Interviewer: The starting design is a 66-residue minibinder against a STAS-like domain-containing protein from Deinococcus.

The target sequence, possibly one domain of that protein, is: MMMSKVYSKMDFFTLKIAEFLGTEICISQSDGEKVFKEIYSRFQRNERVNLSFANVKFLISAFLNPSLGMLYKYYTPEYLNENLKLSEIAPSQMAMVKEVLRNAKEYYNDQQKAMRDLEDAEESI

The binder starts as: SPEPSEEELERMIRILEPEAKQYAQRLKDVKNSGYGDDPGDGPEIARLQKDIIDMIRLIAALKAAL

Predicted structure:
Amino acid sequence: MMMSKVYSKMDFFTLKIAEFLGTEICISQSDGEKVFKEIYSRFQRNERVNLSFANVKFLISAFLNPSLGMLYKYYTPEYLNENLKLSEIAPSQMAMVKEVLRNAKEYYNDQQKAMRDLEDAEESI
Amino acid sequence: SPEPSEEELERMIRILEPEAKQYAQRLKDVKNSGYGDDPGDGPEIARLQKDIIDMIRLIAALKAAL
């Protein structure tokens, strides 16, 4: 029997950053890495994630780069657009979040291309 | 109120200071490991430098607010 992964596509697991970390102060790189690892683990299980910024009081790029920016190292923008939602971002935080994502997308694009080229070469065997 | 309490300011400083030190050490390690021999190191160094500077500026601002 083939296990269908389609049945979970419309359902997003809501990961509330402040509740997950136990703090509204999202400024440390190590906490950013914890968020990344949780999202990554769920993606590896073919789950979709809605990352909620509800109650995040302080937010800096040093947290966002290892949490969200790092996702572009492992996943294409197309995959992330389909499988990751960001919700409840305060208007004052929106510009920073958008800038971090744009920079990470640009930075990792060449690395993702190199990985795909290597995979294509291996498949030619 | 958007103003953080003294306790919150102190907690943020306690979080950021060791993190800034770890990143400064990582930057030193990347520079010592052969910067210029790996074309990918330049962008990583720039990102680390920016994050370190942002953390140092934030620490200074938090201390000034105490």

How does it sit?

Designer: It lays two helices against the target. The first runs along a target loop containing Ile25, Ile27 and Ser28, while the second meets the target's Ile60, Ser61, Ala62, Asn65 and Tyr107. All structures and binding effects here are computed, and only experiments could confirm them.

Interviewer: Each round makes a swap in the template, meaning the best design so far. We begin with arginine in place of Glu19, which touches the target's Ser28 and Gln29 and hydrogen bonds to its Ser30 and Gln29 backbone. Any binding benefit?

Designer: None. It's a predicted liability. No reliable bound arrangement emerges, so I can only infer that arginine is too long to fit against that stretch of backbone.

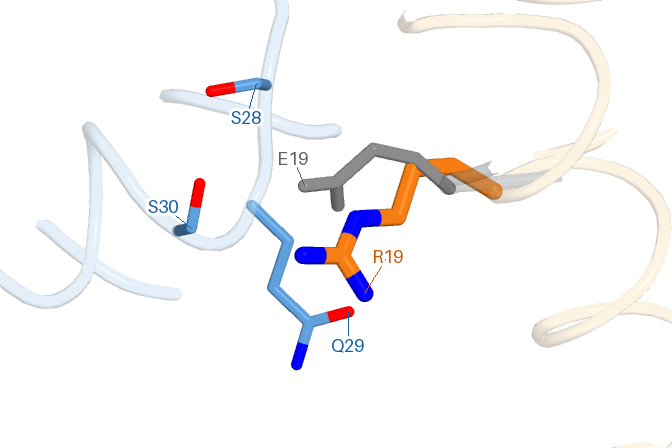
Arginine (orange) in place of the binder's Glu19 (gray), with target residues Ser28, Gln29 and Ser30 in blue. These views use one predicted model apiece and draw its polar contacts as dashes; some don't hold up in repeat predictions, and the text doesn't count them.

Interviewer: The binder's Met12 rests on the target's Ile25, Ile27 and Phe58. Sort alanine in place of Met12 into one of three bins: stronger binder, weaker binder, or no change.

Designer: No change to speak of in the prediction, so the template stays. Alanine keeps only the Ile25 contact. The binder's Leu9 and Leu62 pick up target Phe58, but its Ile15 and Met55 lose target Ser28 and Ala62 respectively, and its Glu8 nears the like-charged target Glu24. Gains and losses may cancel in this template.

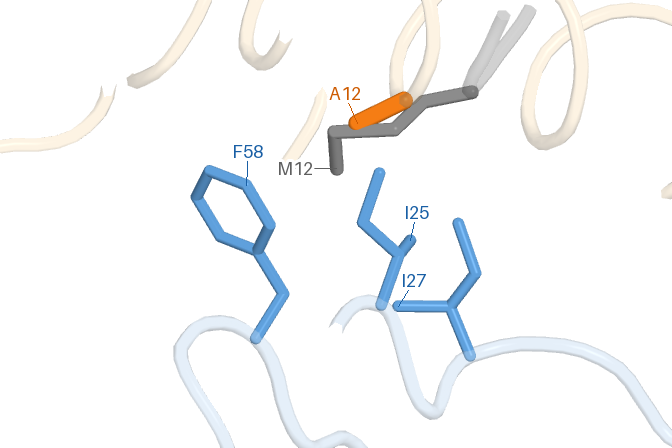
Alanine in place of Met12, with the target's Ile25, Ile27 and Phe58.

Interviewer: On the second helix, Met55 lies against the target's Gln29 and Ala62. Is leucine in place of Met55 worth pursuing for binding?

Designer: No, it's predicted to bind worse, and the binder's placement becomes uncertain. Both residues are hydrophobic, but branched leucine may not fit where slender, flexible methionine does.

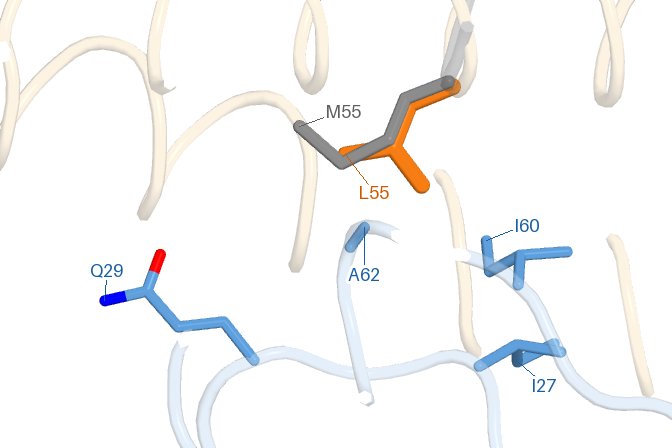
Leucine in place of Met55, with the target's Ile27, Gln29, Ile60 and Ala62.

Interviewer: The binder's Glu44 only grazes target Tyr107. Any benefit from glutamine in place of Glu44?

Designer: No predicted benefit, no harm. Glutamine grazes the same ring, which suggests that charge matters little at this edge.

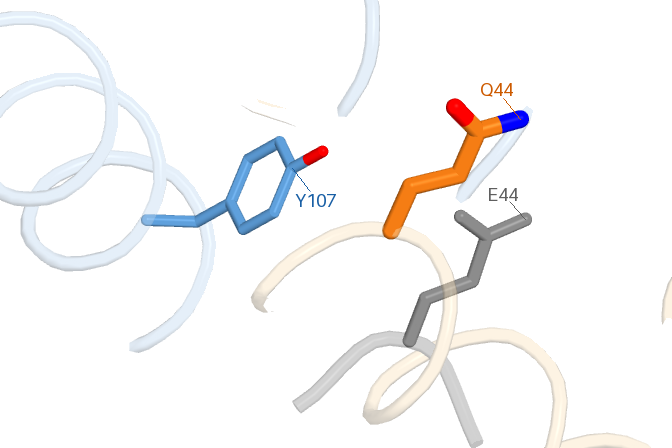
Glutamine in place of Glu44, with the target's Tyr107.

Interviewer: Take tyrosine in place of Leu58, which leans on target Ile60. Stronger, weaker or no change?

Designer: Essentially no change, as modelled. Tyrosine still meets Ile60, and the binder's Leu16 now reaches it too, while its Asp51 slips off target Ala62. Either side chain seems able to cover this hydrophobic spot, and leucine stays.

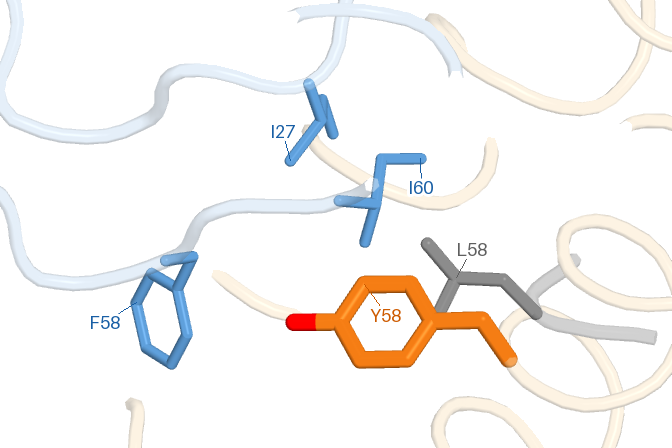
Tyrosine in place of Leu58, with the target's Ile27, Phe58 and Ile60.

Interviewer: Back on the first helix, Leu16 sits against target Ile27. Is lysine in place of Leu16 worth pursuing?

Designer: No, it's expected to bind worse. There is no dependable bound structure to inspect, but burying a charge against isoleucine would probably cost lysine its surrounding water and offer nothing in return.

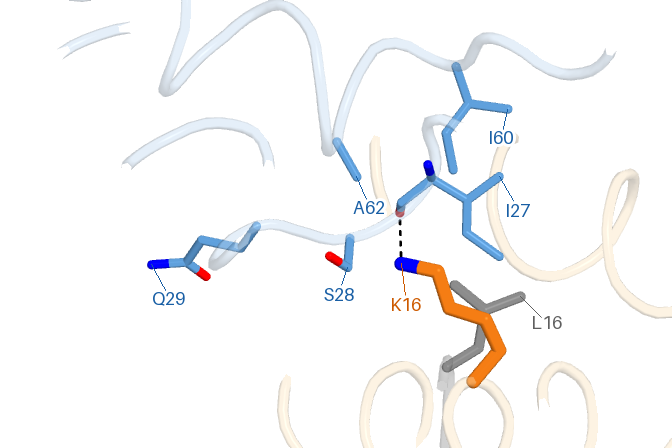
Lysine in place of Leu16, with target residues including Ile27 and Ile60.

Interviewer: The binder's Arg11 just brushes target Ile25. Does binding benefit from alanine in place of Arg11?

Designer: Neither benefit nor harm is predicted. Alanine makes no lasting contact with the target, so the arginine was probably contributing little.

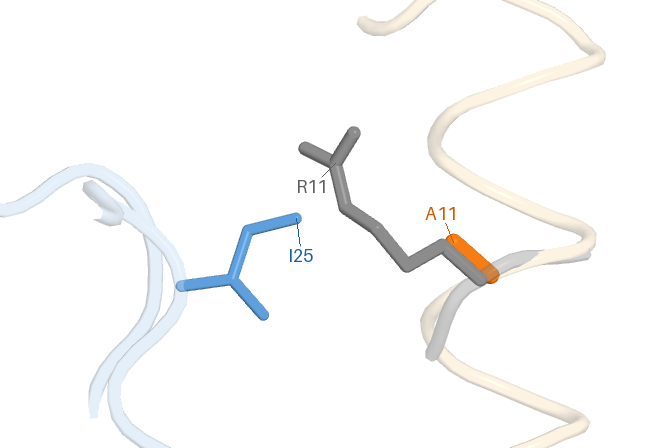
Alanine in place of Arg11, with the target's Ile25.

Interviewer: At that same light contact, which bin does tyrosine in place of Arg11 fall into?

Designer: No change in computed binding. The ring does settle onto target Ile25, but an extra contact at the rim apparently adds little. The template is still the starting design.

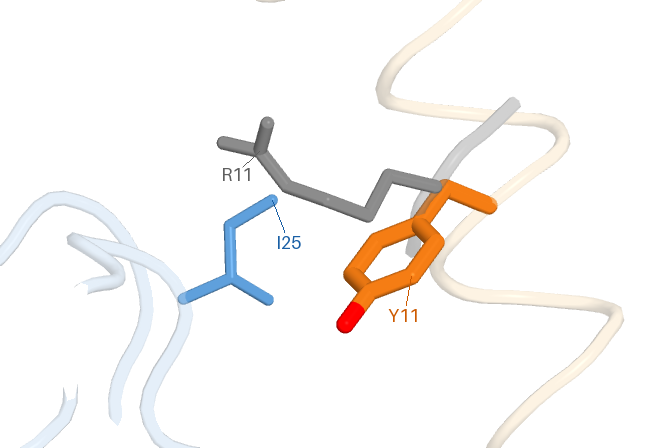
Tyrosine in place of Arg11, with the target's Ile25.

Interviewer: The binder's Ile15 nestles against the target's Ile27 and Ser28. Is serine in place of Ile15 worth pursuing?

Designer: No, predicted binding is worse, and the binder has no clear position on the target. Small, polar serine likely removes hydrophobic cover that Ile15 and its neighbor Leu16 give to target Ile27.

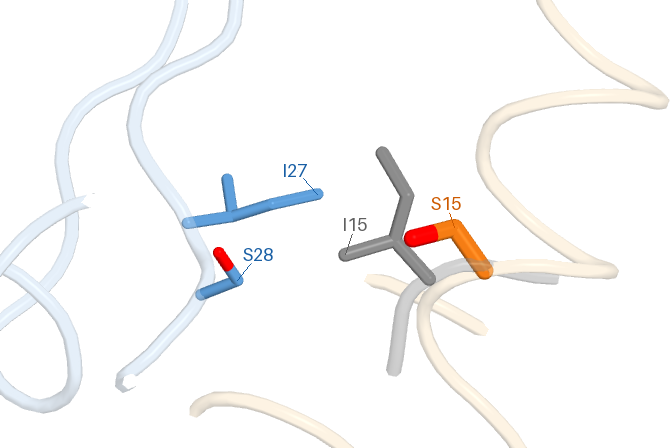
Serine in place of Ile15, with the target's Ile27 and Ser28.

Interviewer: Early in the binder's second helix, Pro43 touches target Tyr107. Any benefit from tyrosine in place of Pro43?

Designer: Yes, a predicted benefit, and the swap enters the template. Tyrosine keeps the Tyr107 contact and adds target Ala104. The larger ring plausibly spans more of that target helix than compact proline can.

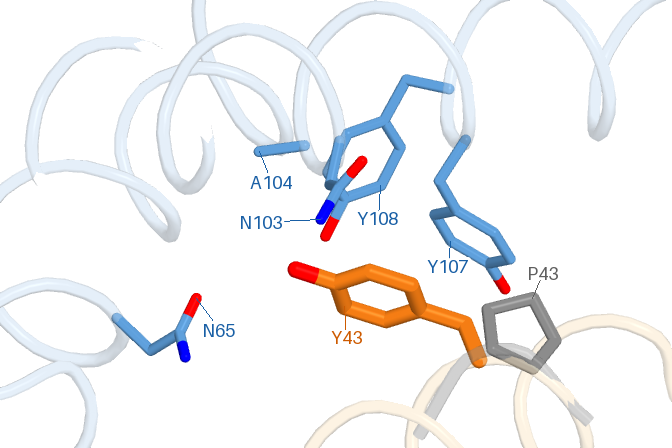
Tyrosine in place of Pro43, with the old binder laid onto the new pose and target residues including Asn103, Ala104 and Tyr107.

Interviewer: With Tyr43 in the template, this round returns to alanine in place of Met12. The methionine still contacts the target's Ile25, Ile27 and Phe58. Stronger, weaker or no change?

Designer: A far stronger binder, by prediction, so Ala12 is carried forward. Alanine again keeps only Ile25, while the binder's Leu9 and Leu62 close onto target Phe58. This time the losses elsewhere don't appear. Perhaps removing bulk lets the helices seat better once Tyr43 holds the other end. A swap that is neutral in one template can matter greatly in another.

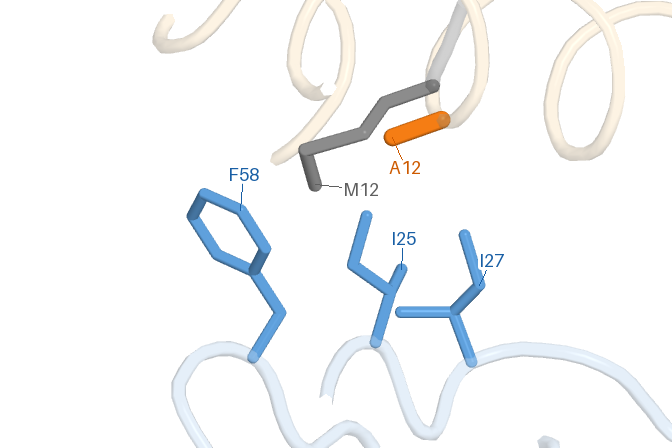
Alanine in place of Met12, shown beside the target's Ile25, Ile27 and Phe58.

Interviewer: The binder's Asp51 now lies against the target's Ser61 and Ala62, hydrogen bonding to Ser61, Asn65 and the Ala62 backbone. Is tyrosine in place of Asp51 worth pursuing?

Designer: No, it's predicted to bind far worse. Tyrosine touches those same residues but makes none of the hydrogen bonds. The binder's Glu19 also loses its hold on target Ser28 and Gln29, and its Tyr43 leaves target Ala104. A short carboxylate seems to suit this polar site, whereas a bulky ring may lever the interface apart.

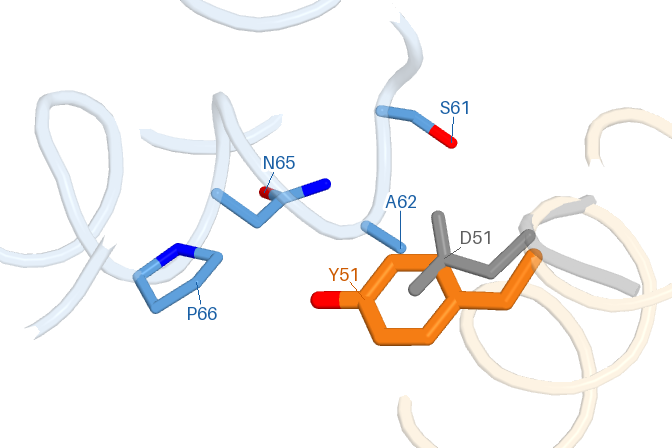
Tyrosine in place of Asp51, with the target's Ser61, Ala62, Asn65 and Pro66.

Interviewer: In the current template, Tyr43 covers the target's Asn103, Ala104 and Tyr107. Any benefit from tryptophan in place of Tyr43?

Designer: None. It's a liability as modelled. On the target, tryptophan keeps Tyr107 and reaches Tyr108 but gives up Asn103 and Ala104. The broader ring may be unable to tuck in where tyrosine does.

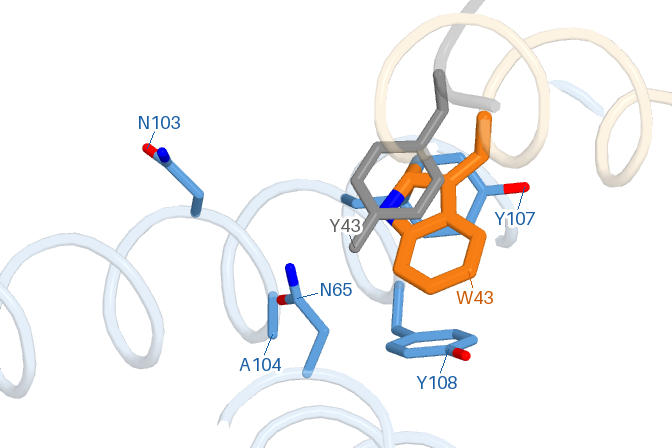
Tryptophan in place of Tyr43, with target residues including Asn103, Ala104, Tyr107 and Tyr108.

Interviewer: The binder's Glu8 forms a salt bridge with target Lys57, though it also sits near the negative target Glu24. Which bin for tyrosine in place of Glu8?

Designer: A much weaker predicted binder. Tyrosine hydrogen bonds to target Glu24 and touches target Ile25 and Phe58, but the salt bridge goes, and the binder's Tyr43 loses target Ala104. I infer that the charge pair helps align the binder in a way the new contacts can't replace.

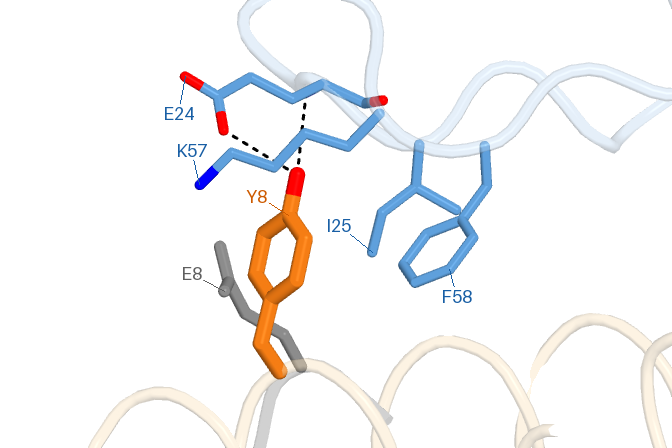
Tyrosine in place of Glu8, with the target's Glu24, Ile25, Lys57 and Phe58.

Interviewer: The binder's Leu62 rests on target Phe58. Is methionine in place of Leu62 worth pursuing?

Designer: Not for binding, which is computed to be about the same. Methionine meets the same ring, so either hydrophobic side chain appears adequate. The template keeps leucine.

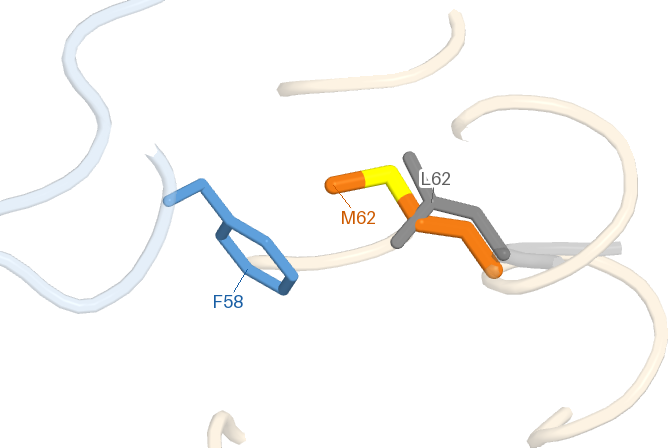
Methionine in place of Leu62, with the target's Phe58.

Interviewer: The template's Glu19 touches target Ser28 and hydrogen bonds to the backbone of target Gln29. Any benefit from tyrosine in place of Glu19?

Designer: None. It's a large predicted liability. Tyrosine stays against Ser28 but loses the backbone bond. Although the binder's Ala12 gains target Phe58, its Tyr43 and Met55 come off target Ala104 and Ala62 respectively. The rigid ring probably can't present a polar group where that backbone needs one.

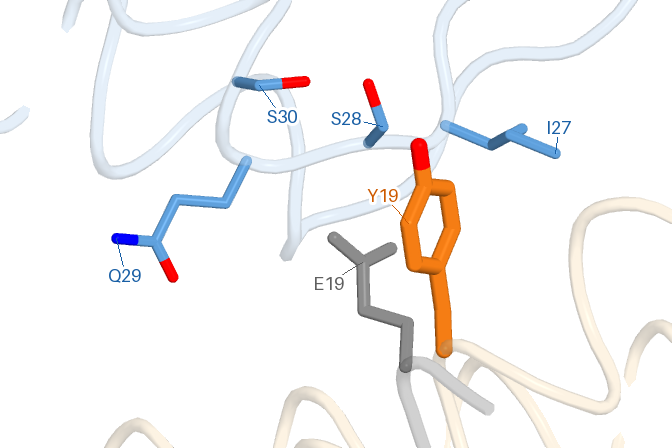
Tyrosine in place of Glu19, with the target's Ile27, Ser28, Gln29 and Ser30.

Interviewer: Starting from those same glutamate contacts, how would you sort glutamine in place of Glu19?

Designer: A stronger binder in the prediction, and it becomes the template. Glutamine keeps both contacts and adds a hydrogen bond to the backbone of target Ile27. Elsewhere, the binder's Lys50 gains a salt bridge with target Glu99. Glutamine has glutamate's reach, but its amide can donate hydrogen bonds as well as accept them, which likely matches the exposed backbone better.

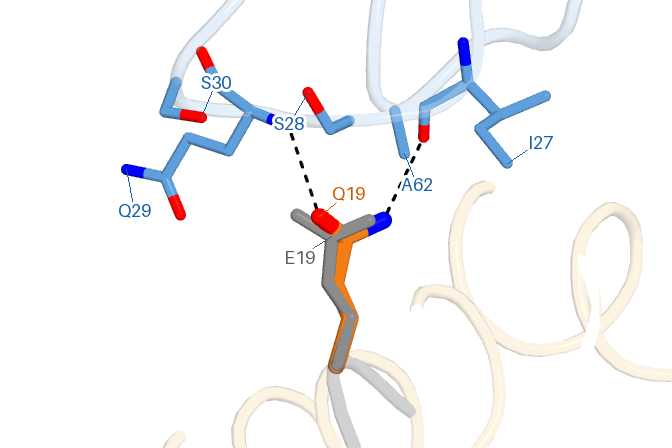
Glutamine in place of Glu19, with the target's Ile27, Ser28, Gln29, Ser30 and Ala62.

Interviewer: The binder's Gly40 makes only glancing contact with target Tyr107. Is proline in place of Gly40 worth pursuing?

Designer: Not for binding. The prediction is about unchanged, so glycine stays. Proline has no consistent target contact. The binder's neighboring Asp41 now touches and hydrogen bonds to target Tyr107, and the contacts don't explain why that brings no gain.

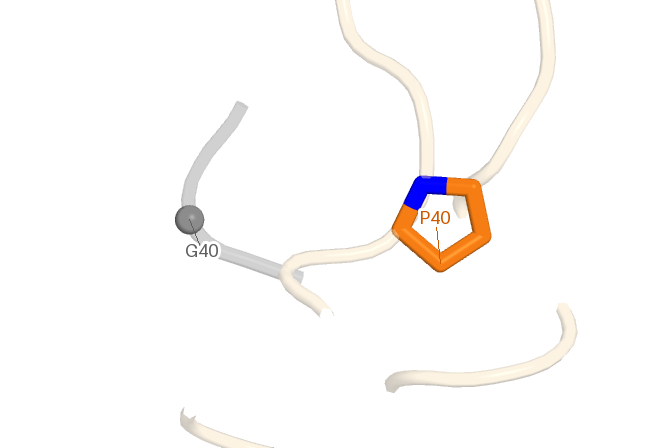
Proline in place of Gly40, with the old binder laid onto the new pose and no target residue near enough to draw.

Interviewer: Which design comes out best overall?

Designer: The one with alanine in place of Met12, glutamine in place of Glu19 and tyrosine in place of Pro43. It is predicted to bind far better than the start, and its interface is modelled with confidence.

Its sequence is: SPEPSEEELERAIRILEPQAKQYAQRLKDVKNSGYGDDPGDGYEIARLQKDIIDMIRLIAALKAAL

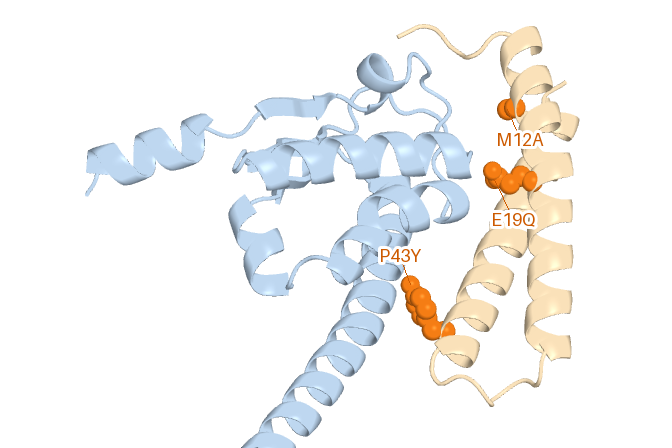
The whole final complex, with the target pale blue, the binder pale orange and the side chains that differ from the start as orange spheres.

Interviewer: So what does this target want from a binder?

Designer: The predictions favor hydrophobic cover alongside closely fitted polar contacts. The binder's Ile15 and Leu16 cover target Ile27, its Leu9, Leu58 and Leu62 gather around target Phe58, and its flexible Met55 lies on target Ala62. Tyrosine suits binder position 43, against the target's Asn103, Ala104 and Tyr107, and with it present, a small alanine is favored at 12.

For polar contacts, they favor glutamine at binder position 19 for the backbone of target Ile27 and Gln29, aspartate at 51 for the target's Ser61, Ala62 and Asn65, and glutamate at 8, near target Lys57. Binder positions 11, 40, 44, 58 and 62 tolerate the swaps tried, with no predicted gain.

What they disfavor in the binder is serine at 15 or lysine at 16 in the hydrophobic patch, branched leucine at 55, tryptophan replacing tyrosine at 43, long arginine at 19, and a bulky tyrosine displacing the polar side chains at 8, 19 or 51.